The target is a nucleotide-binding universal stress protein of the UspA family, from Clostridia.

Target sequence: MLSKLAEELLAKNQLEAVNTSIDRIILAVDGSAPAIEATKYAIGLAKRNSSEIIAIFVDPDGEDAVIPENEWELLAKKTKRVRYGLAGLKLAHKYGKAYCINVKLLLLSGNPVKQIINVAEKEGADLIITGDTGLTGIKRIALGSIAEAVVEASDVPVLVVKGRKIL

Starting minibinder sequence: EEEEIEELLELVERILKIYRKYKKKDPKVQLRLIFNWDDDDGDRAKLTAYLTGPGGRPLAVFEYTVNFFDQ

Backbone model:
């Protein structure tokens, strides 16, 4: 059910007085197809709004931390999940470069939900964009557990991009 | 396909404007957006926006369908 007020605001040009800028987008990636699709929409929004993107991948192994850049390649060699996540980060940077979008990359460890939300709060994000499933891709009808938890816990708007079915 | 993607992005921007209007009045308002390929055939996609209050109470739901292959 749509509220009457929401319909009125949508139909009327009363949104002029509200800050419409999307200045900072958190993009959560892991190298999966849904995350790659999410990256495309994040880049599109950033291009339209001159936004900065902070692309993050969270390795669930270990304590909550920021992984220094000089350790990324070694960690990716040891762990398939990190290799896919790092590939996702590099893809976001490549797409951003093609469109002159500033994309900052973070590789984190620890609780994915907590880390995504903490970065969004610390950086003052206007929007979080994530794929709906990880590398398993088994929950095509419902949100994946990480996406569900981010949606539930976040005070910042969350866009969940579900993957396209591939026959 | 690029034109349909741009339409989707414009819609996201409009929905965020509505969210900010509500959020200014009530800081506990939350916005959740789900973009999904409808019916798994790959020629339509649906954007669903949930504007919710405290505890997930629905304040508004908006759905929009984008047709990538207009037959």
């Amino acid at each position: 059910m749509l509220s009457k007020l929401a319909e009125e605001l949508l139909a009327k040009n009363q949104l002029e007085a509200v800050n419409t800028s999307i200045d900072r987008i958190i993009l959560a990636v892991d190298g999966s197809a849904p995350a790659i699709e999410a990256t495309k929409y994040a880049i599109g929004l950033a291009k339209r709004n001159s936004s900065e993107i902070i692309a993050i991948f969270v390795d669930p192994d270990g304590e909550d931390a920021v992984i220094p850049e000089n350790e990324w390649e070694l960690l990716a060699k040891k762990t398939k999940r990190v290799r896919y996540g790092l590939a996702g980060l590099k893809l976001a940077h490549k797409y951003g470069k093609a469109y002159c979008i500033n994309v900052k990359l973070l590789l984190l460890s620890g609780n994915p939900v907590k880390q995504i939300i903490n970065v969004a709060e610390k950086e003052g994000a206007d929007l979080i964009i994530t794929g709906d499933t990880g590398l398993t891709g088994i929950k095509r009808i419902a949100l994946g557990s990480i996406a569900e938890a981010v949606v539930e816990a976040s005070d910042v708007p969350v866009l969940v991009v579900k993957g396209r079915k591939i026959l | 396909e690029e034109e349909e993607i741009e339409e989707l992005l414009e819609l996201v921007e409009r929905i965020l404007k509505i969210y900010r209007k509500y959020k200014k009045k009530d800081p506990k308002v939350q916005l959740r957006l789900i973009f999904n390929w409808d019916d798994d055939d790959g020629d339509r996609a649906k954007l669903t926006a949930y504007l919710t209050g405290p505890g997930g109470r629905p304040l508004a739901v908006f759905e929009y369908t984008v047709n990538f292959f207009d037959q």

All structures and effects on binding described here are computed predictions, not measurements.

With leucine 33 mutated to lysine, the binder is expected to bind far less tightly than the starting design. Leu33, in the binder's first strand, makes backbone hydrogen bonds with target Val158 and Val160 and rests its side chain on Leu159. The mutant has no reliable bound pose, probably because a charge is costly to bury on this nonpolar surface. The starting design is retained.

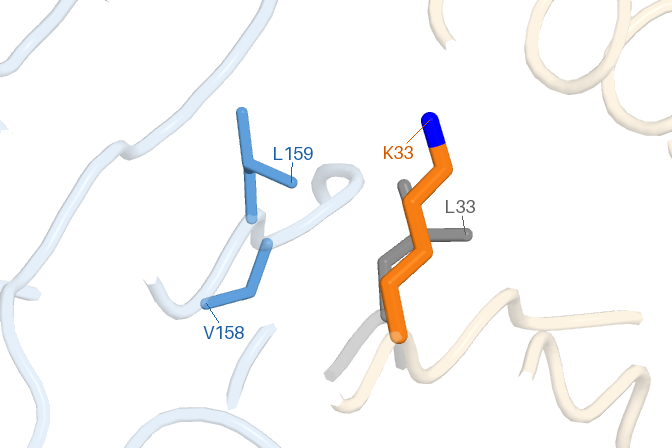
Leucine 33 to lysine, with the old side chain in gray, the new one in orange, and target Val158 and Leu159 in blue. These views use one predicted model apiece and draw its polar contacts as dashes; some don't hold up in repeat predictions, and the text doesn't count them.

For the glutamine 30 to arginine mutant, the predicted affinity improves. In the same strand, Gln30 donates a hydrogen bond to the backbone of target Ser154, whereas arginine reaches the backbone of Glu152. Binder Arg32 gains a salt bridge to that glutamate, although binder Glu1 and Arg20 lose contact with target Arg164 and Thr20, respectively. A long, positive side chain plausibly suits this acidic neighborhood. The mutant becomes the best design so far, on which further mutations are made.

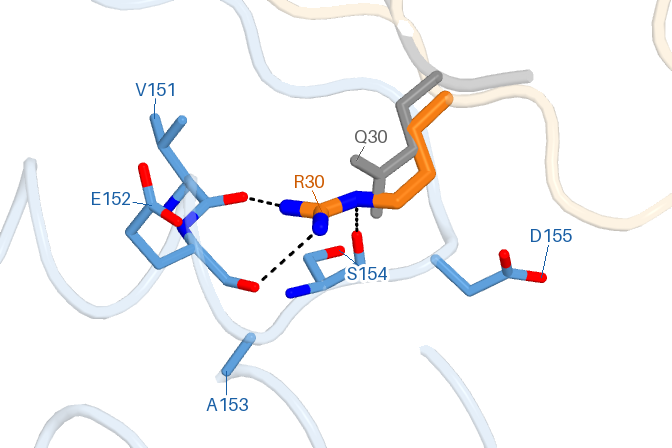
Glutamine 30 to arginine, beside target Glu152, Ser154 and Asp155.

Mutating arginine 32 to isoleucine leaves modelled target engagement comparable to that of the best design so far. Isoleucine gives up the salt bridge to target Glu152 but still lies against Val151, which suggests that the charge pair contributes little. Arg32 stays.

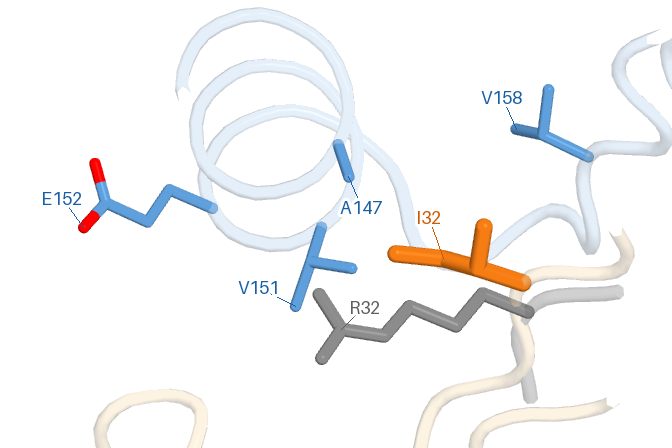
Arginine 32 to isoleucine, near target Val151, Glu152 and Val158.

With arginine 20 changed to glutamate, the binder is predicted to underperform the best design so far. From the first helix, Arg20 hydrogen-bonds to the backbone of target Ser21 and pairs with Asp126. Glutamate only leans on target Thr20, and the salt bridge from binder Lys23 to target Asp155 also disappears. Placing a negative charge near Asp126 likely turns attraction into repulsion, and the mutation is dropped.

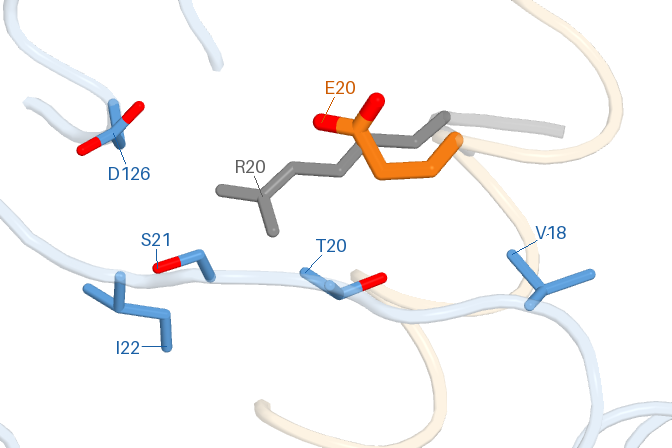
Arginine 20 to glutamate, with target Thr20, Ser21 and Asp126.

In this binder, mutating leucine 33 to glycine sharply reduces predicted binding. In place of the pairing with target Val158 and Val160 and the contact with Leu159, no convincing complex emerges. Glycine adds no charge, so the likely fault it shares with lysine is the loss of leucine's nonpolar packing; its flexibility may also loosen the strand. Leu33 is kept.

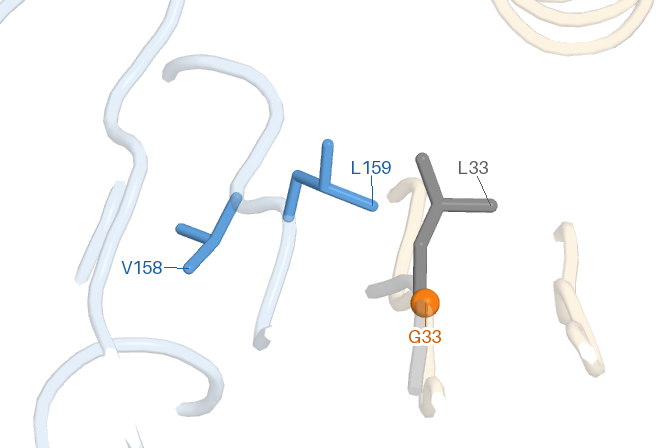
Leucine 33 to glycine, opposite target Val158 and Leu159.

With leucine 9 mutated to tryptophan, the binder is expected to bind less tightly. Binder Leu9, in the first helix, fits against a target helix at Gly44, Leu45 and Arg48. Tryptophan keeps these contacts and adds packing and a hydrogen bond at target Tyr41, but neighboring contacts shift and binder Phe62 leaves target Ala6. The large ring may disturb how the binder sits, and it is not adopted.

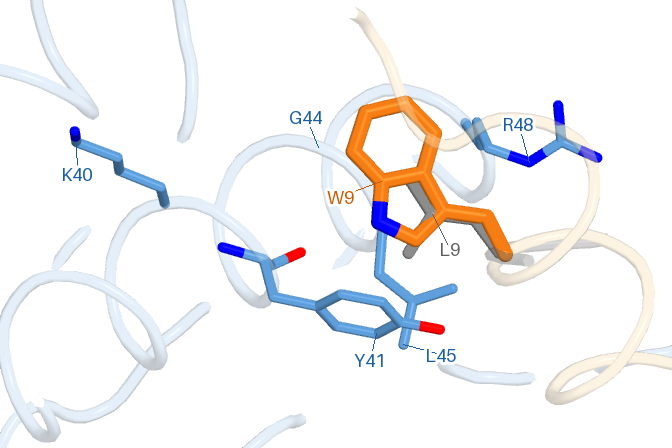
Leucine 9 to tryptophan, against target Tyr41, Gly44, Leu45 and Arg48.

For the lysine 46 to histidine mutant, the computed affinity improves. Neither residue, in the binder's second strand, makes a lasting contact with the target. Binder Leu8 gains packing against target Tyr41, but the contacts offer no direct explanation. His46 joins Arg30 in the best design so far.

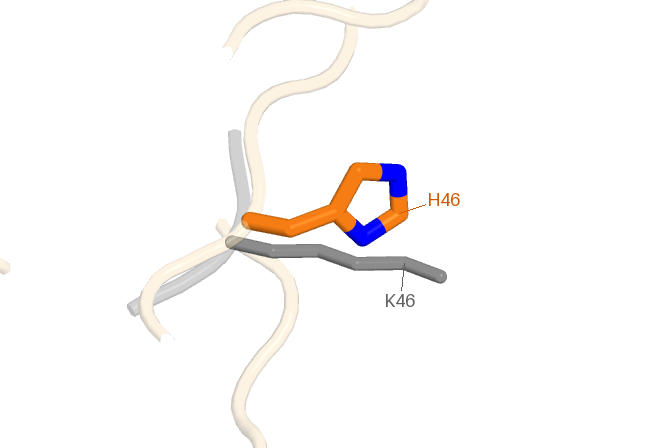
Lysine 46 to histidine, with no target residue close enough to draw.

Mutating glutamate 3 to lysine has essentially no effect on predicted engagement. This position, early in the binder's first helix, has no regular target partner with either charge, which probably explains its tolerance. Glu3 stays.

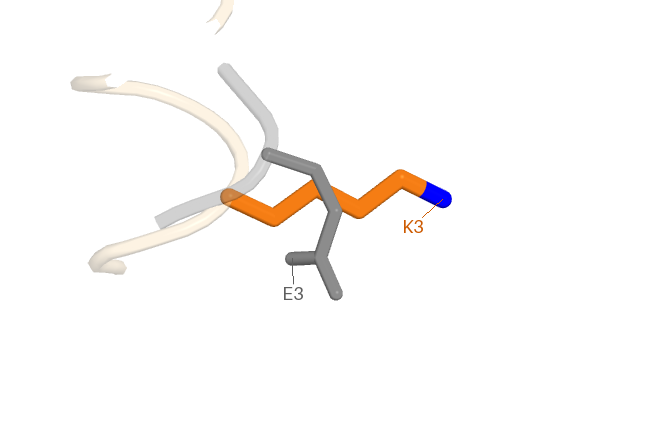
Glutamate 3 to lysine, with no target residue near enough to show.

With glutamate 10 changed to asparagine, the binder is predicted to match the best design so far. Both side chains only graze target Arg48 from the first helix, so there seems to be little to lose. The mutation is set aside.

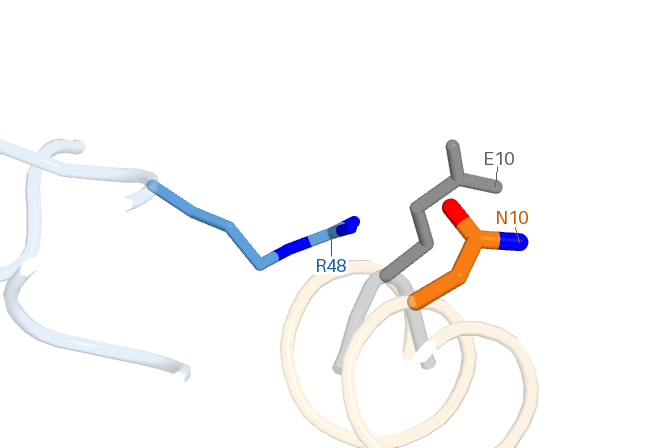
Glutamate 10 to asparagine, near target Arg48.

In this binder, mutating phenylalanine 35 to leucine boosts predicted binding. Both residues, in the first strand, nestle against target Tyr41 and Val161 and make backbone hydrogen bonds with Val160 and Lys162. What changes is that binder Trp37 now hydrogen-bonds to the backbone of target Lys162. The smaller side chain may let the strand settle while keeping the contact nonpolar. Leu35 is carried forward with Arg30 and His46.

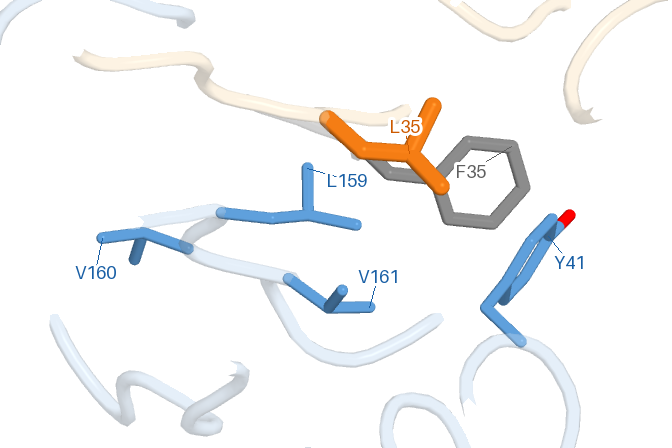
Phenylalanine 35 to leucine, among target Tyr41, Leu159, Val160 and Val161.

With arginine 32 mutated to alanine, the binder is expected to bind about as tightly as before. In the best design so far, Arg32 simply touches target Val151, and alanine does too. Together with the isoleucine mutant, this suggests that a methyl group is enough here. There is no gain, so Arg32 remains.

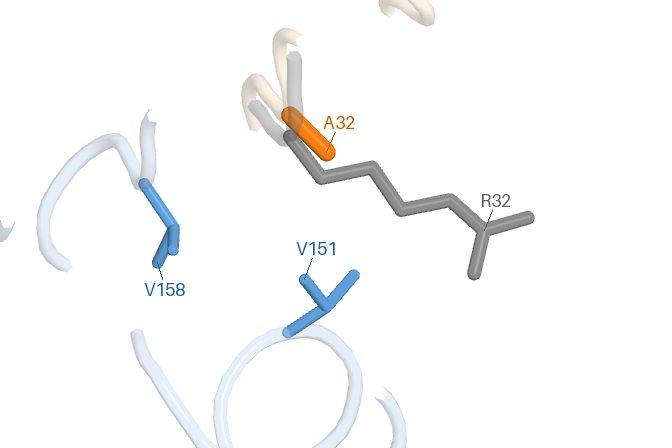
Arginine 32 to alanine, beside target Val151 and Val158.

For the arginine 30 to aspartate mutant, the predicted affinity declines steeply. The hydrogen bond to the backbone of target Glu152 gives way to a glancing contact with Ser154. Binder Lys23 also loses its salt bridge to target Asp155, and binder Leu31 its backbone pairing with target Val158. Repulsion from the target's acidic residues may be peeling this end of the strand away. The mutation is rejected.

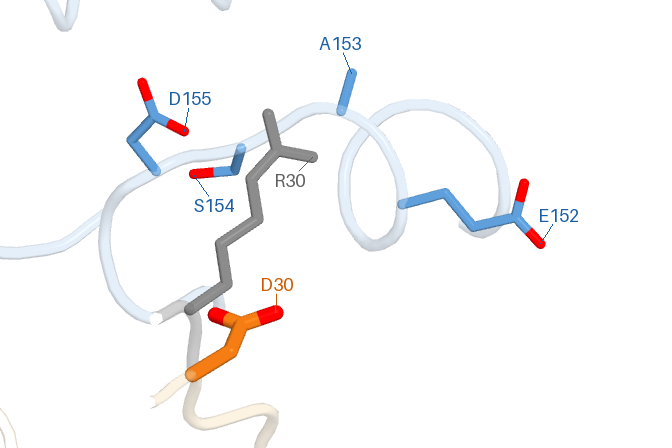
Arginine 30 to aspartate, with target Glu152, Ser154 and Asp155.

Mutating tyrosine 64 to arginine gives computed engagement comparable to that of the best design so far. Neither residue holds a contact with the target from the binder's third strand. New packing between binder Trp37 and target Lys162 brings no evident benefit, and Tyr64 stays.

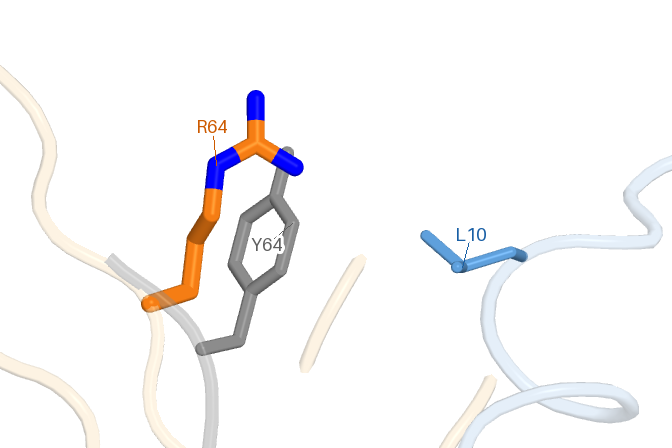
Tyrosine 64 to arginine, with target Leu10.

With arginine 30 changed to tryptophan, the binder is predicted to fall short of the best design so far. Tryptophan hydrogen-bonds to target Asp155 instead of the Glu152 backbone, and binder Lys23 again loses its salt bridge. Charge offers a consistent reading of this position: positive arginine does best, neutral glutamine and tryptophan do worse, and negative aspartate does far worse. Arg30 is retained.

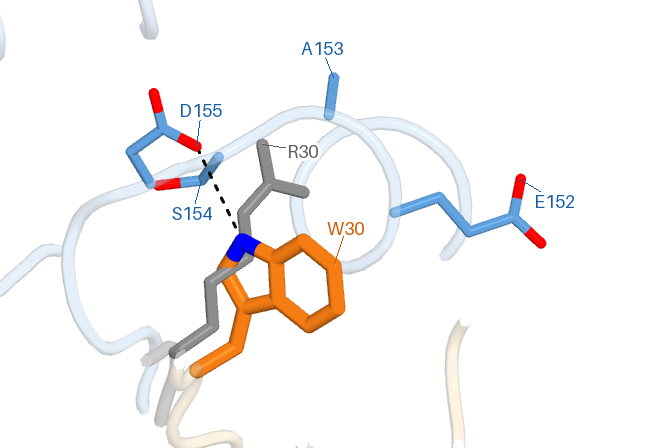
Arginine 30 to tryptophan, alongside target Glu152 through Asp155.

In this binder, mutating leucine 16 to glutamate greatly reduces predicted binding. Leu16 projects from the first helix into a hydrophobic patch formed by target Ile22, Leu127 and Pro157. The mutant cannot be placed on the target with confidence, presumably because a carboxylate would have to shed water there without gaining a polar partner. Leu16 stays.

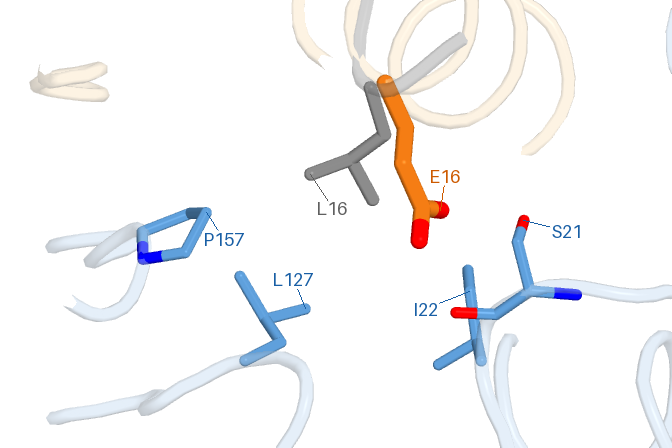
Leucine 16 to glutamate, laid onto the earlier design's pose, with target Ile22, Leu127 and Pro157.

With tryptophan 37 mutated to tyrosine, the binder is expected to bind about as tightly. Either ring, in the first strand, lies against target Arg164. Tyrosine trades the hydrogen bond to the target's Lys162 backbone for bonds to its Glu37 and Tyr41, and also packs against that glutamate. The exchange appears even, and the binder keeps Trp37.

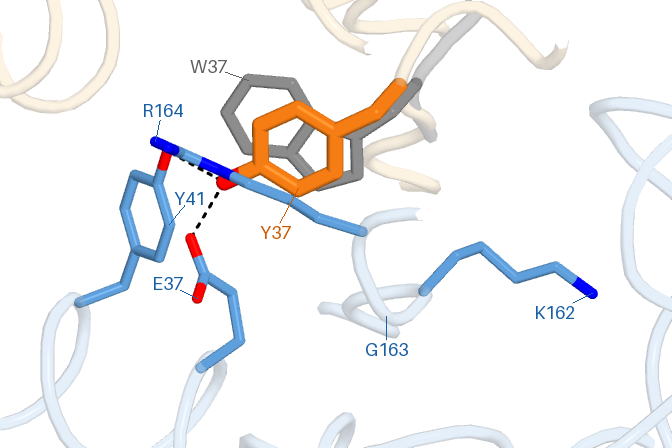
Tryptophan 37 to tyrosine, among target Glu37, Tyr41, Lys162 and Arg164.

For the leucine 9 to glutamate mutant, the modelled affinity falls sharply. Glutamate still meets target Tyr41, Gly44, Leu45 and Arg48, and new contacts appear, including hydrogen bonds between the binder's backbone and Tyr41. However, binder Ile5 and Leu8 no longer pack against that tyrosine, and binder Val12 moves to it from target Leu45. Taken with the tryptophan mutant, this suggests that the site prefers a medium-sized nonpolar residue, despite the positive charge nearby. The mutation is discarded.

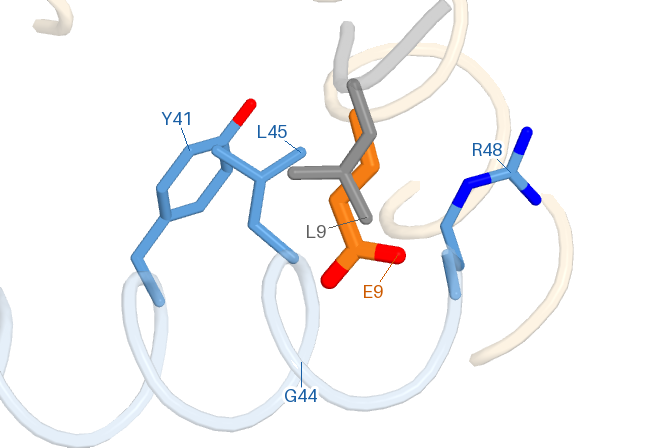
Leucine 9 to glutamate, against target Tyr41, Gly44, Leu45 and Arg48.

Mutating tyrosine 19 to histidine leaves predicted engagement about the same. Both rings reach from the first helix to target Pro157, and either seems sufficient. At target Asp155, binder Arg30 takes over the salt bridge from binder Lys23, which bonds to the aspartate's backbone instead. Tyr19 is kept.

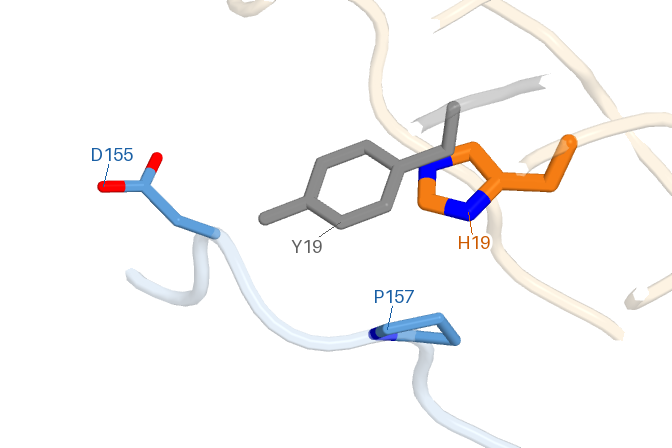
Tyrosine 19 to histidine, beside target Asp155 and Pro157.

With leucine 33 changed to aspartate, the binder is predicted to fall far behind the best design so far. Where leucine pairs with target Val158 and Val160 and covers Leu159, aspartate yields no dependable pose. It is charged and poorly suited to strands and, like lysine and glycine, probably cannot replace the hydrophobic contact. Leu33 remains.

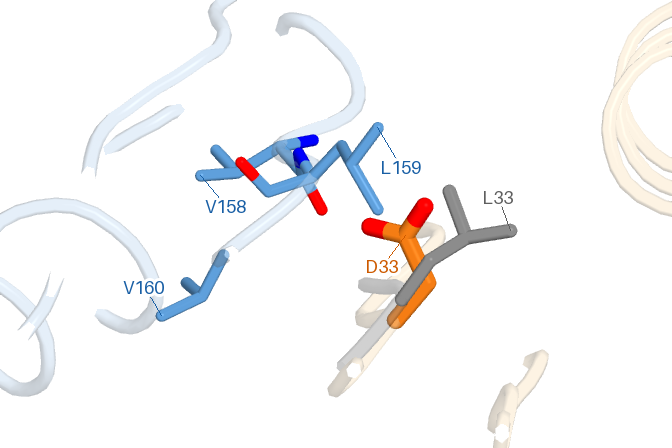
Leucine 33 to aspartate, laid onto the earlier design's pose, with target Val158, Leu159 and Val160.

The best design overall combines glutamine 30 to arginine, lysine 46 to histidine and phenylalanine 35 to leucine. It is predicted to bind far better than the starting design, and its interface is modelled with confidence.

Final sequence: EEEEIEELLELVERILKIYRKYKKKDPKVRLRLILNWDDDDGDRAHLTAYLTGPGGRPLAVFEYTVNFFDQ

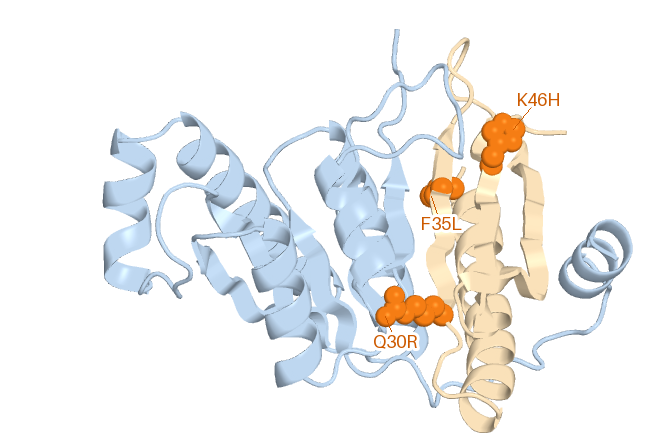
The final complex, with the target in pale blue, the binder in pale orange and the side chains that differ from the start as orange spheres.

The predictions favor a binder that pairs a strand with target residues Val158 to Lys162 and lays a helix over the adjoining nonpolar surface. On the binder's strand, they favor leucine at position 33 against target Leu159, and leucine over phenylalanine at 35 against target Tyr41 and Val161. On its helix, they favor leucine at 9 against target Gly44 and Leu45, and at 16 against target Ile22, Leu127 and Pro157. Around this core, arginine is the preferred residue among those tried at binder positions 30 and 20, both near acidic target residues. Histidine is preferred to lysine at 46, for reasons the contacts do not reveal.

Binder positions 19 and 37 accept another aromatic ring, while 3, 10, 32 and 64 tolerate the substitutions tried. The changes to avoid, by these predictions, are acidic residues at 9, 16, 20, 30 or 33, lysine or glycine at 33, and tryptophan at 9 or 30.